The starting design is a minibinder of 89 residues that rests two helices and their connecting loop against its target, a bacterial NUDIX hydrolase.

Target sequence: MQHVIEEHLGSIIIDGQRCEVAVRSEPDEDGTWHNALIFRRDGRVPGTDELVAGVEWHVPPGIALQRAIELPEKDRLELFQRALRPRPPLL

Starting design: SRFRTRGLSPEQRRKARYLDRSFDFTARAEEAGEMSPAEAEASNVYIAKIARSYGIEPAIPYRPPRNLSPAARRRGLRFGAYTPADLQQ

Structure prediction before any mutation:
Amino acid sequence: MQHVIEEHLGSIIIDGQRCEVAVRSEPDEDGTWHNALIFRRDGRVPGTDELVAGVEWHVPPGIALQRAIELPEKDRLELFQRALRPRPPLL
Amino acid sequence: SRFRTRGLSPEQRRKARYLDRSFDFTARAEEAGEMSPAEAEASNVYIAKIARSYGIEPAIPYRPPRNLSPAARRRGLRFGAYTPADLQQ
């Protein structure tokens, strides 16, 4: 049973490397949506260099997709850079 | 395209293409059972609100959104028939 939805946005160039961008949406048990931007730098093997940046947009996937499309480049780059850093331990 | 693209700037045409993709994605997800009709309607209303904010008008002839709630059908079937109140949700 597939519970995760992913929709491709397009490609950008970061540090001279092509990076594919997508939105991944997953509902939890109460119907709340959890959305993330997915950055893939390596085109040879999908998922081997996948960076995940969670966003606080707990909205249906159509809204999440459109919000991701509307993100300014500065905000997309900030999310990309955040995804590169190790996540802090659970608080 | 769901939008009237004649007379749009290059930027508006680009935005219209992405808006169409968002509508298409929402419709596919609802048809596949990945989103409920209510979630698909909320998504379509948001996308329509964004289109209006860019000054992008619906195409003529307009095909109404599928799987509208009964309340939405009563208010109108055209893309541009949603009232401001419908778009504030």
């Amino acid at each position: 049973m597939q519970h995760v939805i992913e929709e491709h946005l397009g490609s950008i160039i970061i540090d001279g490397q092509r990076c594919e961008v997508a939105v991944r949406s997953e509902p939890d048990e109460d119907g709340t949506w959890h959305n993330a931007l997915i950055f893939r730098r390596d085109g040879r093997v999908p998922g081997t260099d996948e960076l995940v940046a969670g966003v606080e947009w707990h909205v249906p996937p159509g809204i999440a997709l459109q919000r991701a499309i509307e993100l300014p480049e500065k905000d997309r780059l900030e999310l990309f850079q955040r995804a590169l850093r190790p996540r802090p331990p659970l608080l | 395209s769901r939008f009237r693209t004649r007379g749009l700037s290059p930027e508006q045409r680009r935005k219209a293409r992405y808006l169409d993709r968002s509508f298409d994605f929402t419709a596919r997800a609802e048809e596949a059972g990945e989103m409920s009709p209510a979630e698909a309607e909320a998504s379509n209303v948001y996308i329509a609100k964004i289109a209006r904010s860019y000054g992008i008008e619906p195409a003529i002839p307009y095909r109404p959104p599928r799987n509208l709630s009964p309340a939405a059908r009563r208010r109108g079937l055209r893309f541009g028939a949603y009232t401001p109140a419908d778009l504030q949700q």

Nothing here is measured: the structures are computed, and the effect of each substitution is deduced from how a prediction model rates the interface.

On the binder's first helix, F25 lies between a target strand (I5, E7) and a target helix (P61, G62, L65). Binder R28 forms a salt bridge with target E7, R21 hydrogen-bonds to the backbone of target H8, S22 hydrogen-bonds to target Q66, and Y18 leans on target I69. In the binder's loop, E34 touches target I5 and M35 touches target P61. From the second helix, E39 reaches target W33 and P60, while S43, Y46 and I50 line the target helix, with Y46 hydrogen-bonding to target E70.

Every substitution below is in the binder. Each mutant is built on and compared with the template, the best design so far.

Q: What does M35L do in the binder's loop?

A: Computed binding goes down sharply. Methionine rests on target P61, whereas the leucine mutant has no reliable docked position. Both side chains are hydrophobic, so shape may be what counts: leucine is branched and has less reach.

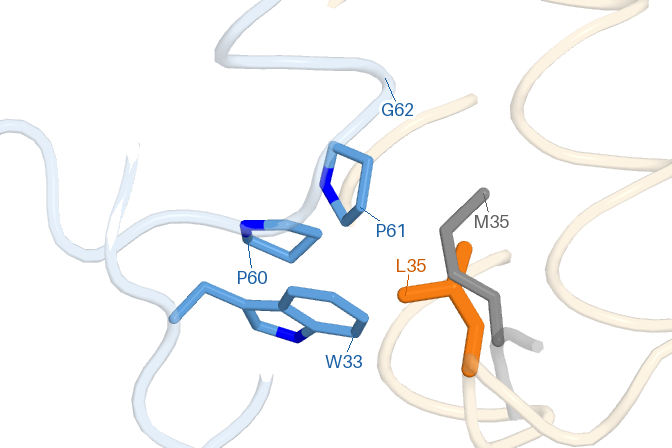
M35L beside target W33, P60, P61 and G62, with the old side chain gray, the new one orange and target residues blue. Here and below, any dashes link polar atoms that lie close in one sampled model; a bond that most other predictions lack is treated as absent in the text.

Q: How does S43A, on the second helix, fare?

A: It is predicted to be strongly deleterious. Serine sits against target G62, and with alanine the model cannot place the binder with confidence. Only a hydroxyl is removed, but that hydroxyl shows no hydrogen bond to the target, so the contacts leave the loss unexplained.

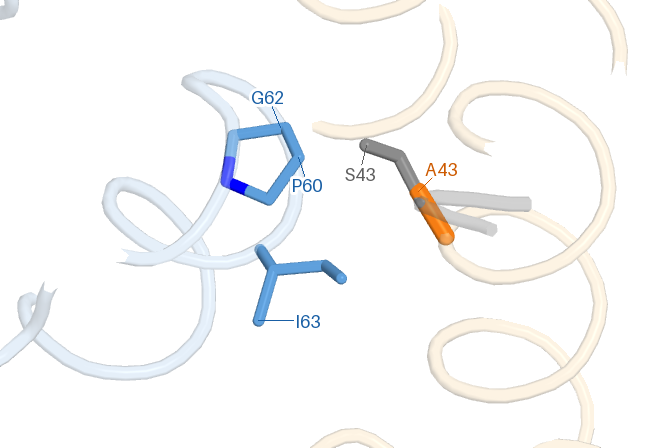
S43A with target P60, G62 and I63.

Q: What about I47L, one helical turn along?

A: This is expected to hurt a great deal. Isoleucine only grazes target G62 and Q66, yet moving its branch point leaves the docking uncertain. Such faint contacts offer no clear reason.

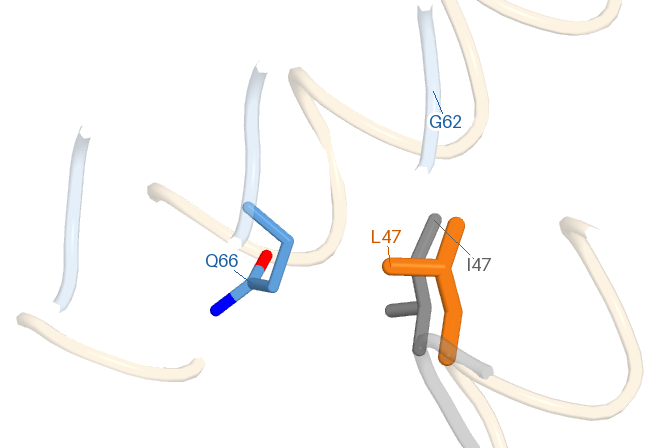
I47L near target G62 and Q66.

Q: What happens with S22A+E34V+E39Q+Y54R, spread over both helices and the loop?

A: Computed binding goes up, and this mutant becomes the template. The binder shifts on the target. A22 gives up serine's hydrogen bond to target Q66 and nestles against target G62. V34 extends beyond target I5 to H3, V4 and P27. Q39 still touches target W33 but loses glutamate's hydrogen bond to it and the contact with target P60. R54 finds no steady partner, where tyrosine only brushed target E70.

Elsewhere, binder K15 and R21 gain salt bridges to target E70 and E7 respectively, and binder Y18 reaches E70. Binder F25 and S43 leave target G62, and binder Y46 leaves target Q66. Replacing two glutamates and adding an arginine plausibly suits this acidic surface, though no single substitution can take the credit.

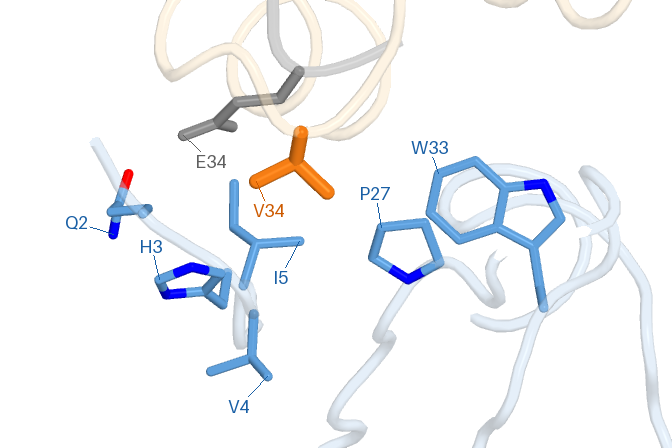
E34V among target H3, V4, I5, P27 and W33.

Q: What does Y46F do on the second helix?

A: It is computed to be very unfavorable. Either ring lies against target I63, so the contacts do not account for the drop. The hydroxyl seems to matter, although its original hydrogen bond to target E70 is already absent in this template.

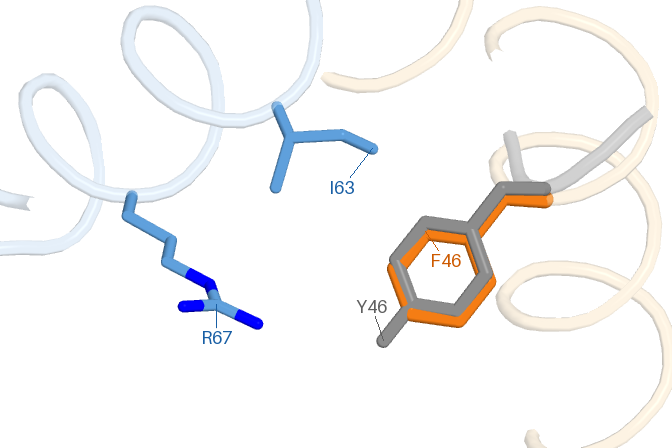
Y46F with target I63 and R67.

Q: How does K15I, on the first helix, turn out?

A: Computed binding falls steeply. Lysine pairs with target E70, an interaction that isoleucine cannot make, and the mutant has no dependable placement. The likely lesson is that this glutamate wants a positive partner.

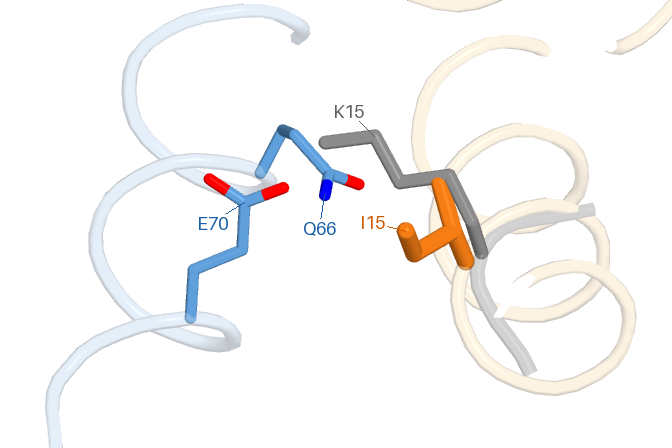
K15I near target Q66 and E70.

Q: What comes of R21Y+F25Y+A32Y+Y46N?

A: The combination is predicted to be highly deleterious. In the template, R21 engages target E7, H8 and I69, F25 covers the patch around target I5, P61 and L65, A32 skims the start of the target chain, and Y46 meets target I63. The mutant fails to dock convincingly. Lost charge or a hydroxyl in a hydrophobic patch could be responsible, but the effects cannot be separated.

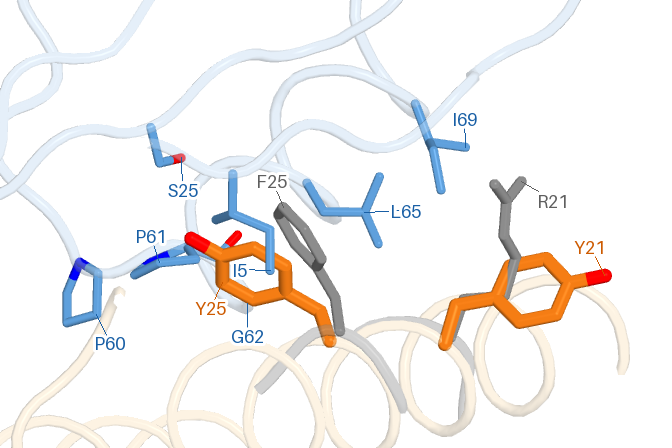
F25Y and R21Y laid onto the template's pose, with target I5, P61, G62, L65 and I69.

Q: What does I47L do on the present template?

A: Here it is predicted to be neutral, and isoleucine stays. Leucine settles against target I63, which isoleucine hardly touches. Meanwhile, the salt bridge to target E70 passes from binder K15 to binder R54, perhaps an even exchange. The same substitution was expected to hurt badly in the starting design, so its effect depends on the surrounding sequence.

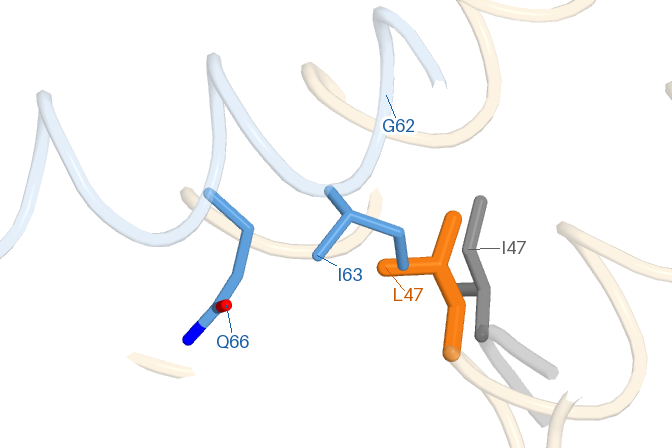
I47L with target G62, I63 and Q66.

Q: What is the effect of F25I, on the first helix?

A: A large drop in binding is computed. Isoleucine keeps target E7, P61 and L65 but lets go of target I5 and E6, and the binder moves. Binder Y18 and I50 gain contacts with target Q66, and R54 replaces K15 at target E70, while binder R21 loses target I69 and Y18 loses E70. Phenylalanine's flat ring probably spans the target's strand and helix in a way the shorter, branched side chain cannot.

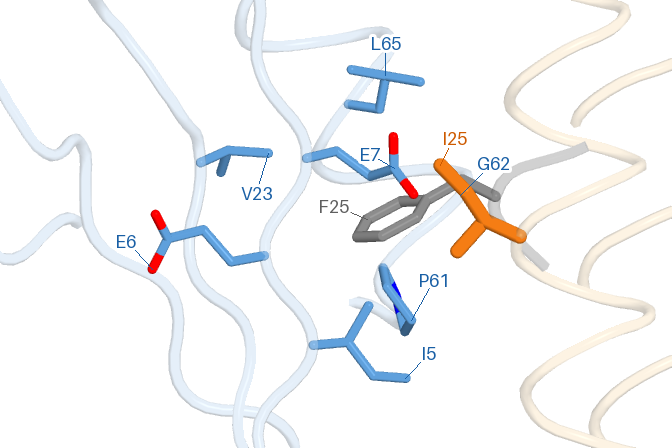
F25I among target I5, E6, E7, P61 and L65.

Q: And Q39M, on the second helix?

A: It is expected to hurt considerably. Glutamine lies against target W33, whereas methionine contacts target P60 instead. Binder S43 loses its own contact with P60, and binder Y18 loses target E70. Methionine may disturb its neighbors' fit, so a more hydrophobic side chain need not pack better.

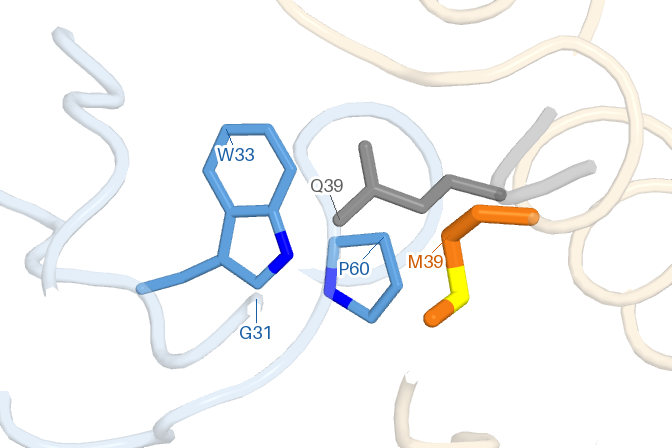
Q39M with target G31, W33 and P60.

Q: How does K15L+A22R+A32L+S43G fare?

A: Computed binding drops a long way. The template has K15 paired with target E70, A22 against target G62, A32 near the start of the target chain and S43 on target P60; the mutant has no trustworthy pose. It loses a salt bridge, may crowd G62 with arginine, and puts a flexible glycine in a helix. Any of these could contribute.

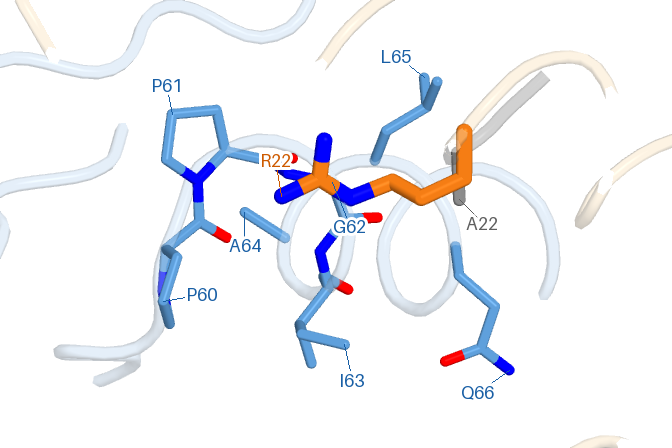
A22R laid onto the template's pose, with target P61, G62, I63, L65 and Q66.

Q: What follows from the aromatic set F25W+A29Y+V34W+Y46F?

A: It is computed to be strongly unfavorable. The binder shifts, and W25 retains only target L65 from phenylalanine's patch. Y29 keeps alanine's contacts with target I5 and P61 and adds a hydrogen bond to target E7. W34 holds target H3 and I5 but loses V4 and P27, while F46 adds target V59 and P60 to I63.

Binder Y18 moves from target I69 to Q66, and binder R21 loses its bonds to target E7 and H8. The bulky rings may push the first helix out of place, although Y46F alone already carries a heavy predicted cost.

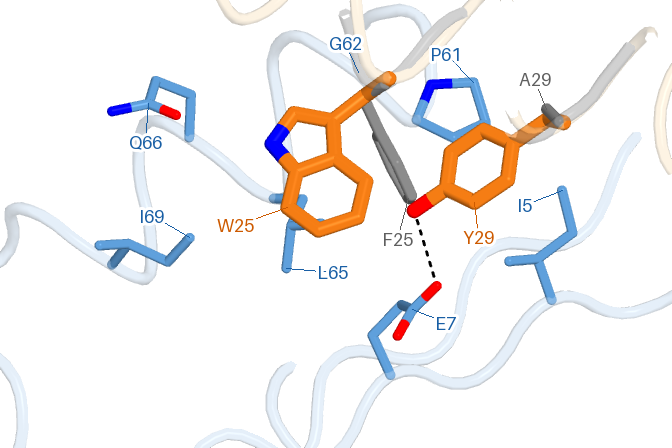
F25W and A29Y, with the old binder laid onto the new pose, beside target I5, E7, P61 and L65.

Q: What does Y18T do on the first helix?

A: It is predicted to be beneficial, and the mutant becomes the template. Threonine keeps tyrosine's contacts with target I69 and E70 and adds target Q66. Binder R54 now forms a salt bridge to E70 while K15 keeps its own. The smaller side chain may fit the target helix more closely and leave room for both charges.

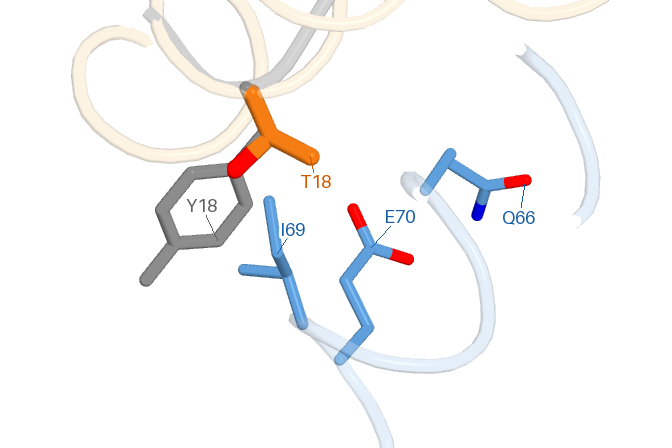
Y18T with target Q66, I69 and E70.

Q: What about R21S+F25K+R28N+Y46K?

A: Computed binding goes down heavily, and no convincing complex emerges. Both replaced arginines pair with target E7 in the template, and they hydrogen-bond to the target backbone, R21 at H8 and R28 at E6. Lysines replace the rings lying on target L65 and I63. Although net charge is unchanged, the result suggests that where charges and rings sit matters.

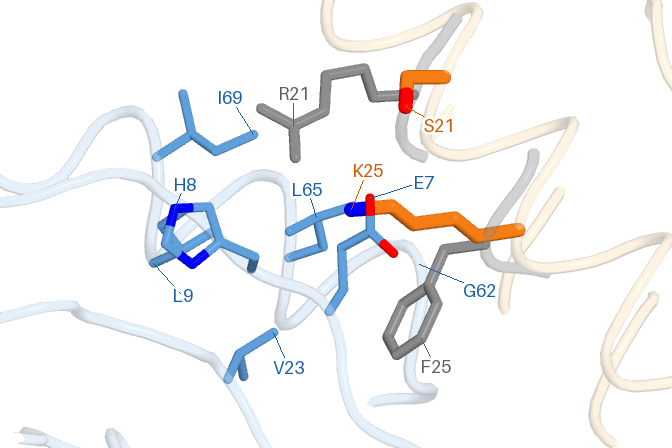
F25K and R21S laid onto the template's pose, with target E7, H8, L65 and I69.

Q: How does F25I+R28L+Q39T+I47T turn out?

A: It is expected to do substantial harm, and the binder's placement becomes uncertain. In this template, Q39 only brushes target G31 and W33, and I47 only brushes target I63. The likelier causes are the loss of the F25 ring, computed to be costly by itself earlier, and of the R28 salt bridge to target E7.

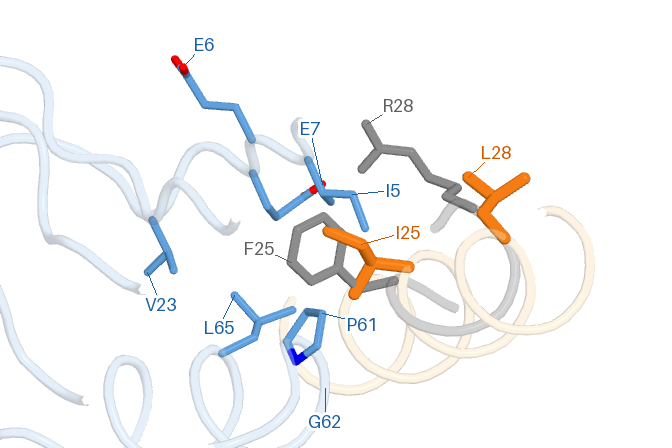
F25I and R28L with target I5, E6, E7, P61 and L65.

Q: What does M35W do in the loop?

A: The prediction is strongly deleterious. Tryptophan keeps methionine's contacts with target W33 and P61, adds target E26, P27 and T32, and hydrogen-bonds to target S25. Binder F25 also reaches S25, and binder Q39 and S43 gain hydrogen bonds to the target backbone, while binder A29 loses target P61. These mostly added contacts do not explain the outcome. Together with M35L, it suggests a site suited to a slender, flexible side chain.

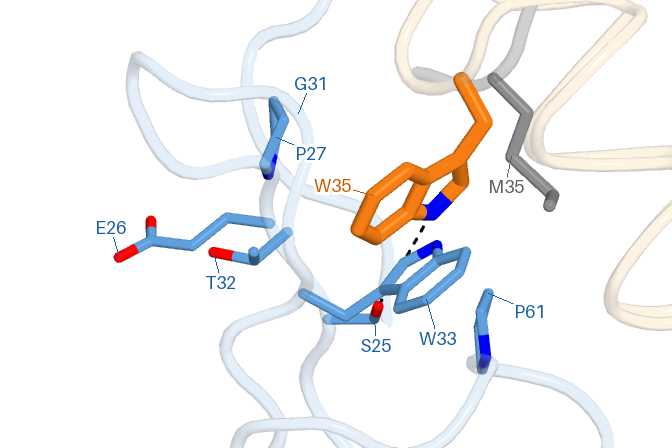
M35W among target S25, E26, P27, T32, W33 and P61.

Q: And V34S, next to it in the loop?

A: Computed binding is essentially unchanged, so valine stays. Valine touches target H3, I5, P27 and W33. Serine keeps H3 and P27 and hydrogen-bonds to the H3 backbone, while its own backbone bonds to W33. Polar bonds apparently make up for the lost packing.

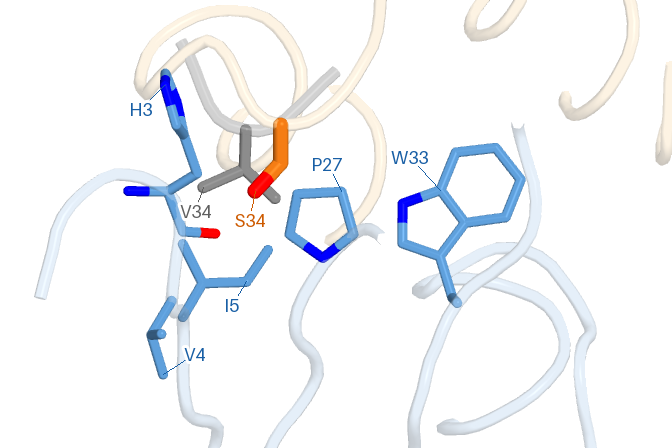
V34S with target H3, V4, I5, P27 and W33.

Q: What is the result of R21E+R28F+Y46V+I47D?

A: It is computed to be highly unfavorable, with no credible docking. Target E7 loses both arginine partners, and a glutamate at binder position 21 would be expected to repel it. The residues that meet target I63 also change, Y46 to a smaller side chain and I47 to an acidic one, so charge reversal cannot be singled out.

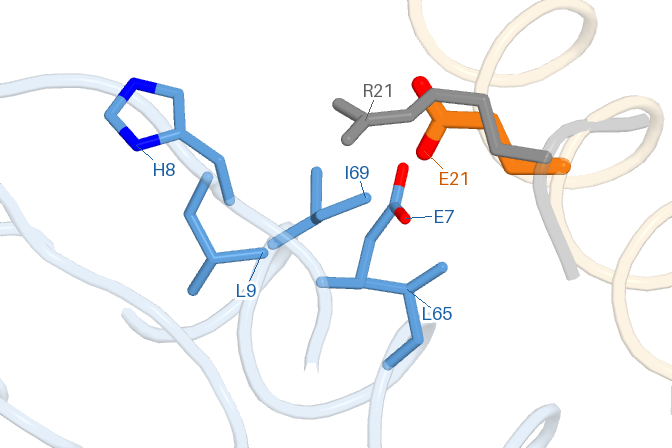
R21E laid onto the template's pose, with target E7, H8, L9, L65 and I69.

Q: What happens with A22Y+R28Y+A29E+M35I?

A: This is expected to hurt severely, and the model finds no reliable pose. In the template, A22 fits against target G62 and A29 against target I5 and P61, places probably ill suited to a large ring or a charge. The R28 salt bridge to target E7 also goes, as does the methionine on target W33 and P61. The individual costs are unknown.

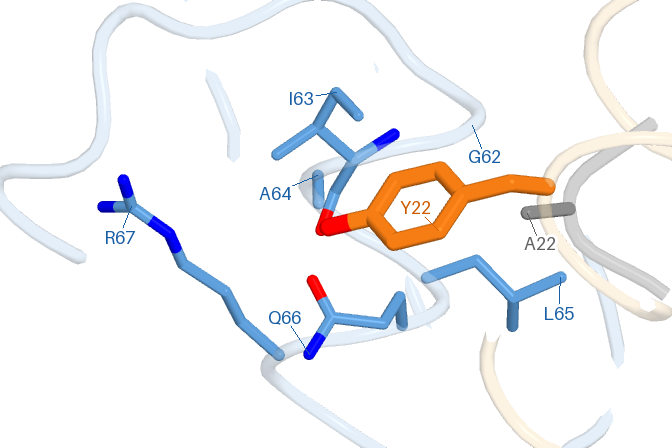
A22Y laid onto the template's pose, with target G62, I63, L65 and Q66.

The best design overall carries Y18T+S22A+E34V+E39Q+Y54R. Its modelled interface is confident, and its computed binding is far better than that of the starting design.

Final design: SRFRTRGLSPEQRRKARTLDRAFDFTARAEEAGVMSPAQAEASNVYIAKIARSRGIEPAIPYRPPRNLSPAARRRGLRFGAYTPADLQQ

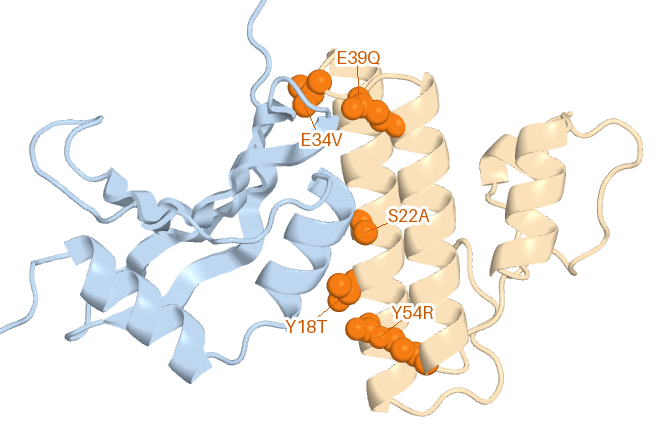
The whole final complex, with the target pale blue, the binder pale orange and the side chains that differ from the start as orange spheres.

So what does this target want from a binder? The predictions favor a hydrophobic center flanked by positive charges. Binder F25 spans target I5, P61 and L65, binder M35 covers target W33 and P61, and binder Y46 lies on target I63. On one side, binder R21 and R28 pair with target E7 and hydrogen-bond to the backbone of its strand. On the other, binder K15 and R54 pair with target E70.

Near the target helix, the predictions favor compact binder residues: threonine at 18, alanine at 22 and 29, and serine at 43. The evidence for the alanines, as for the arginines, comes from combined substitutions. Binder position 34 accepts valine or serine, position 39 does better with glutamine than methionine, and position 47 tolerates leucine in one background but not another.

The predictions argue against removing the positive partners of target E7 and E70, reshaping binder F25 or M35, stripping the hydroxyl from binder S43 or Y46, and adding bulk simply to touch more of the target.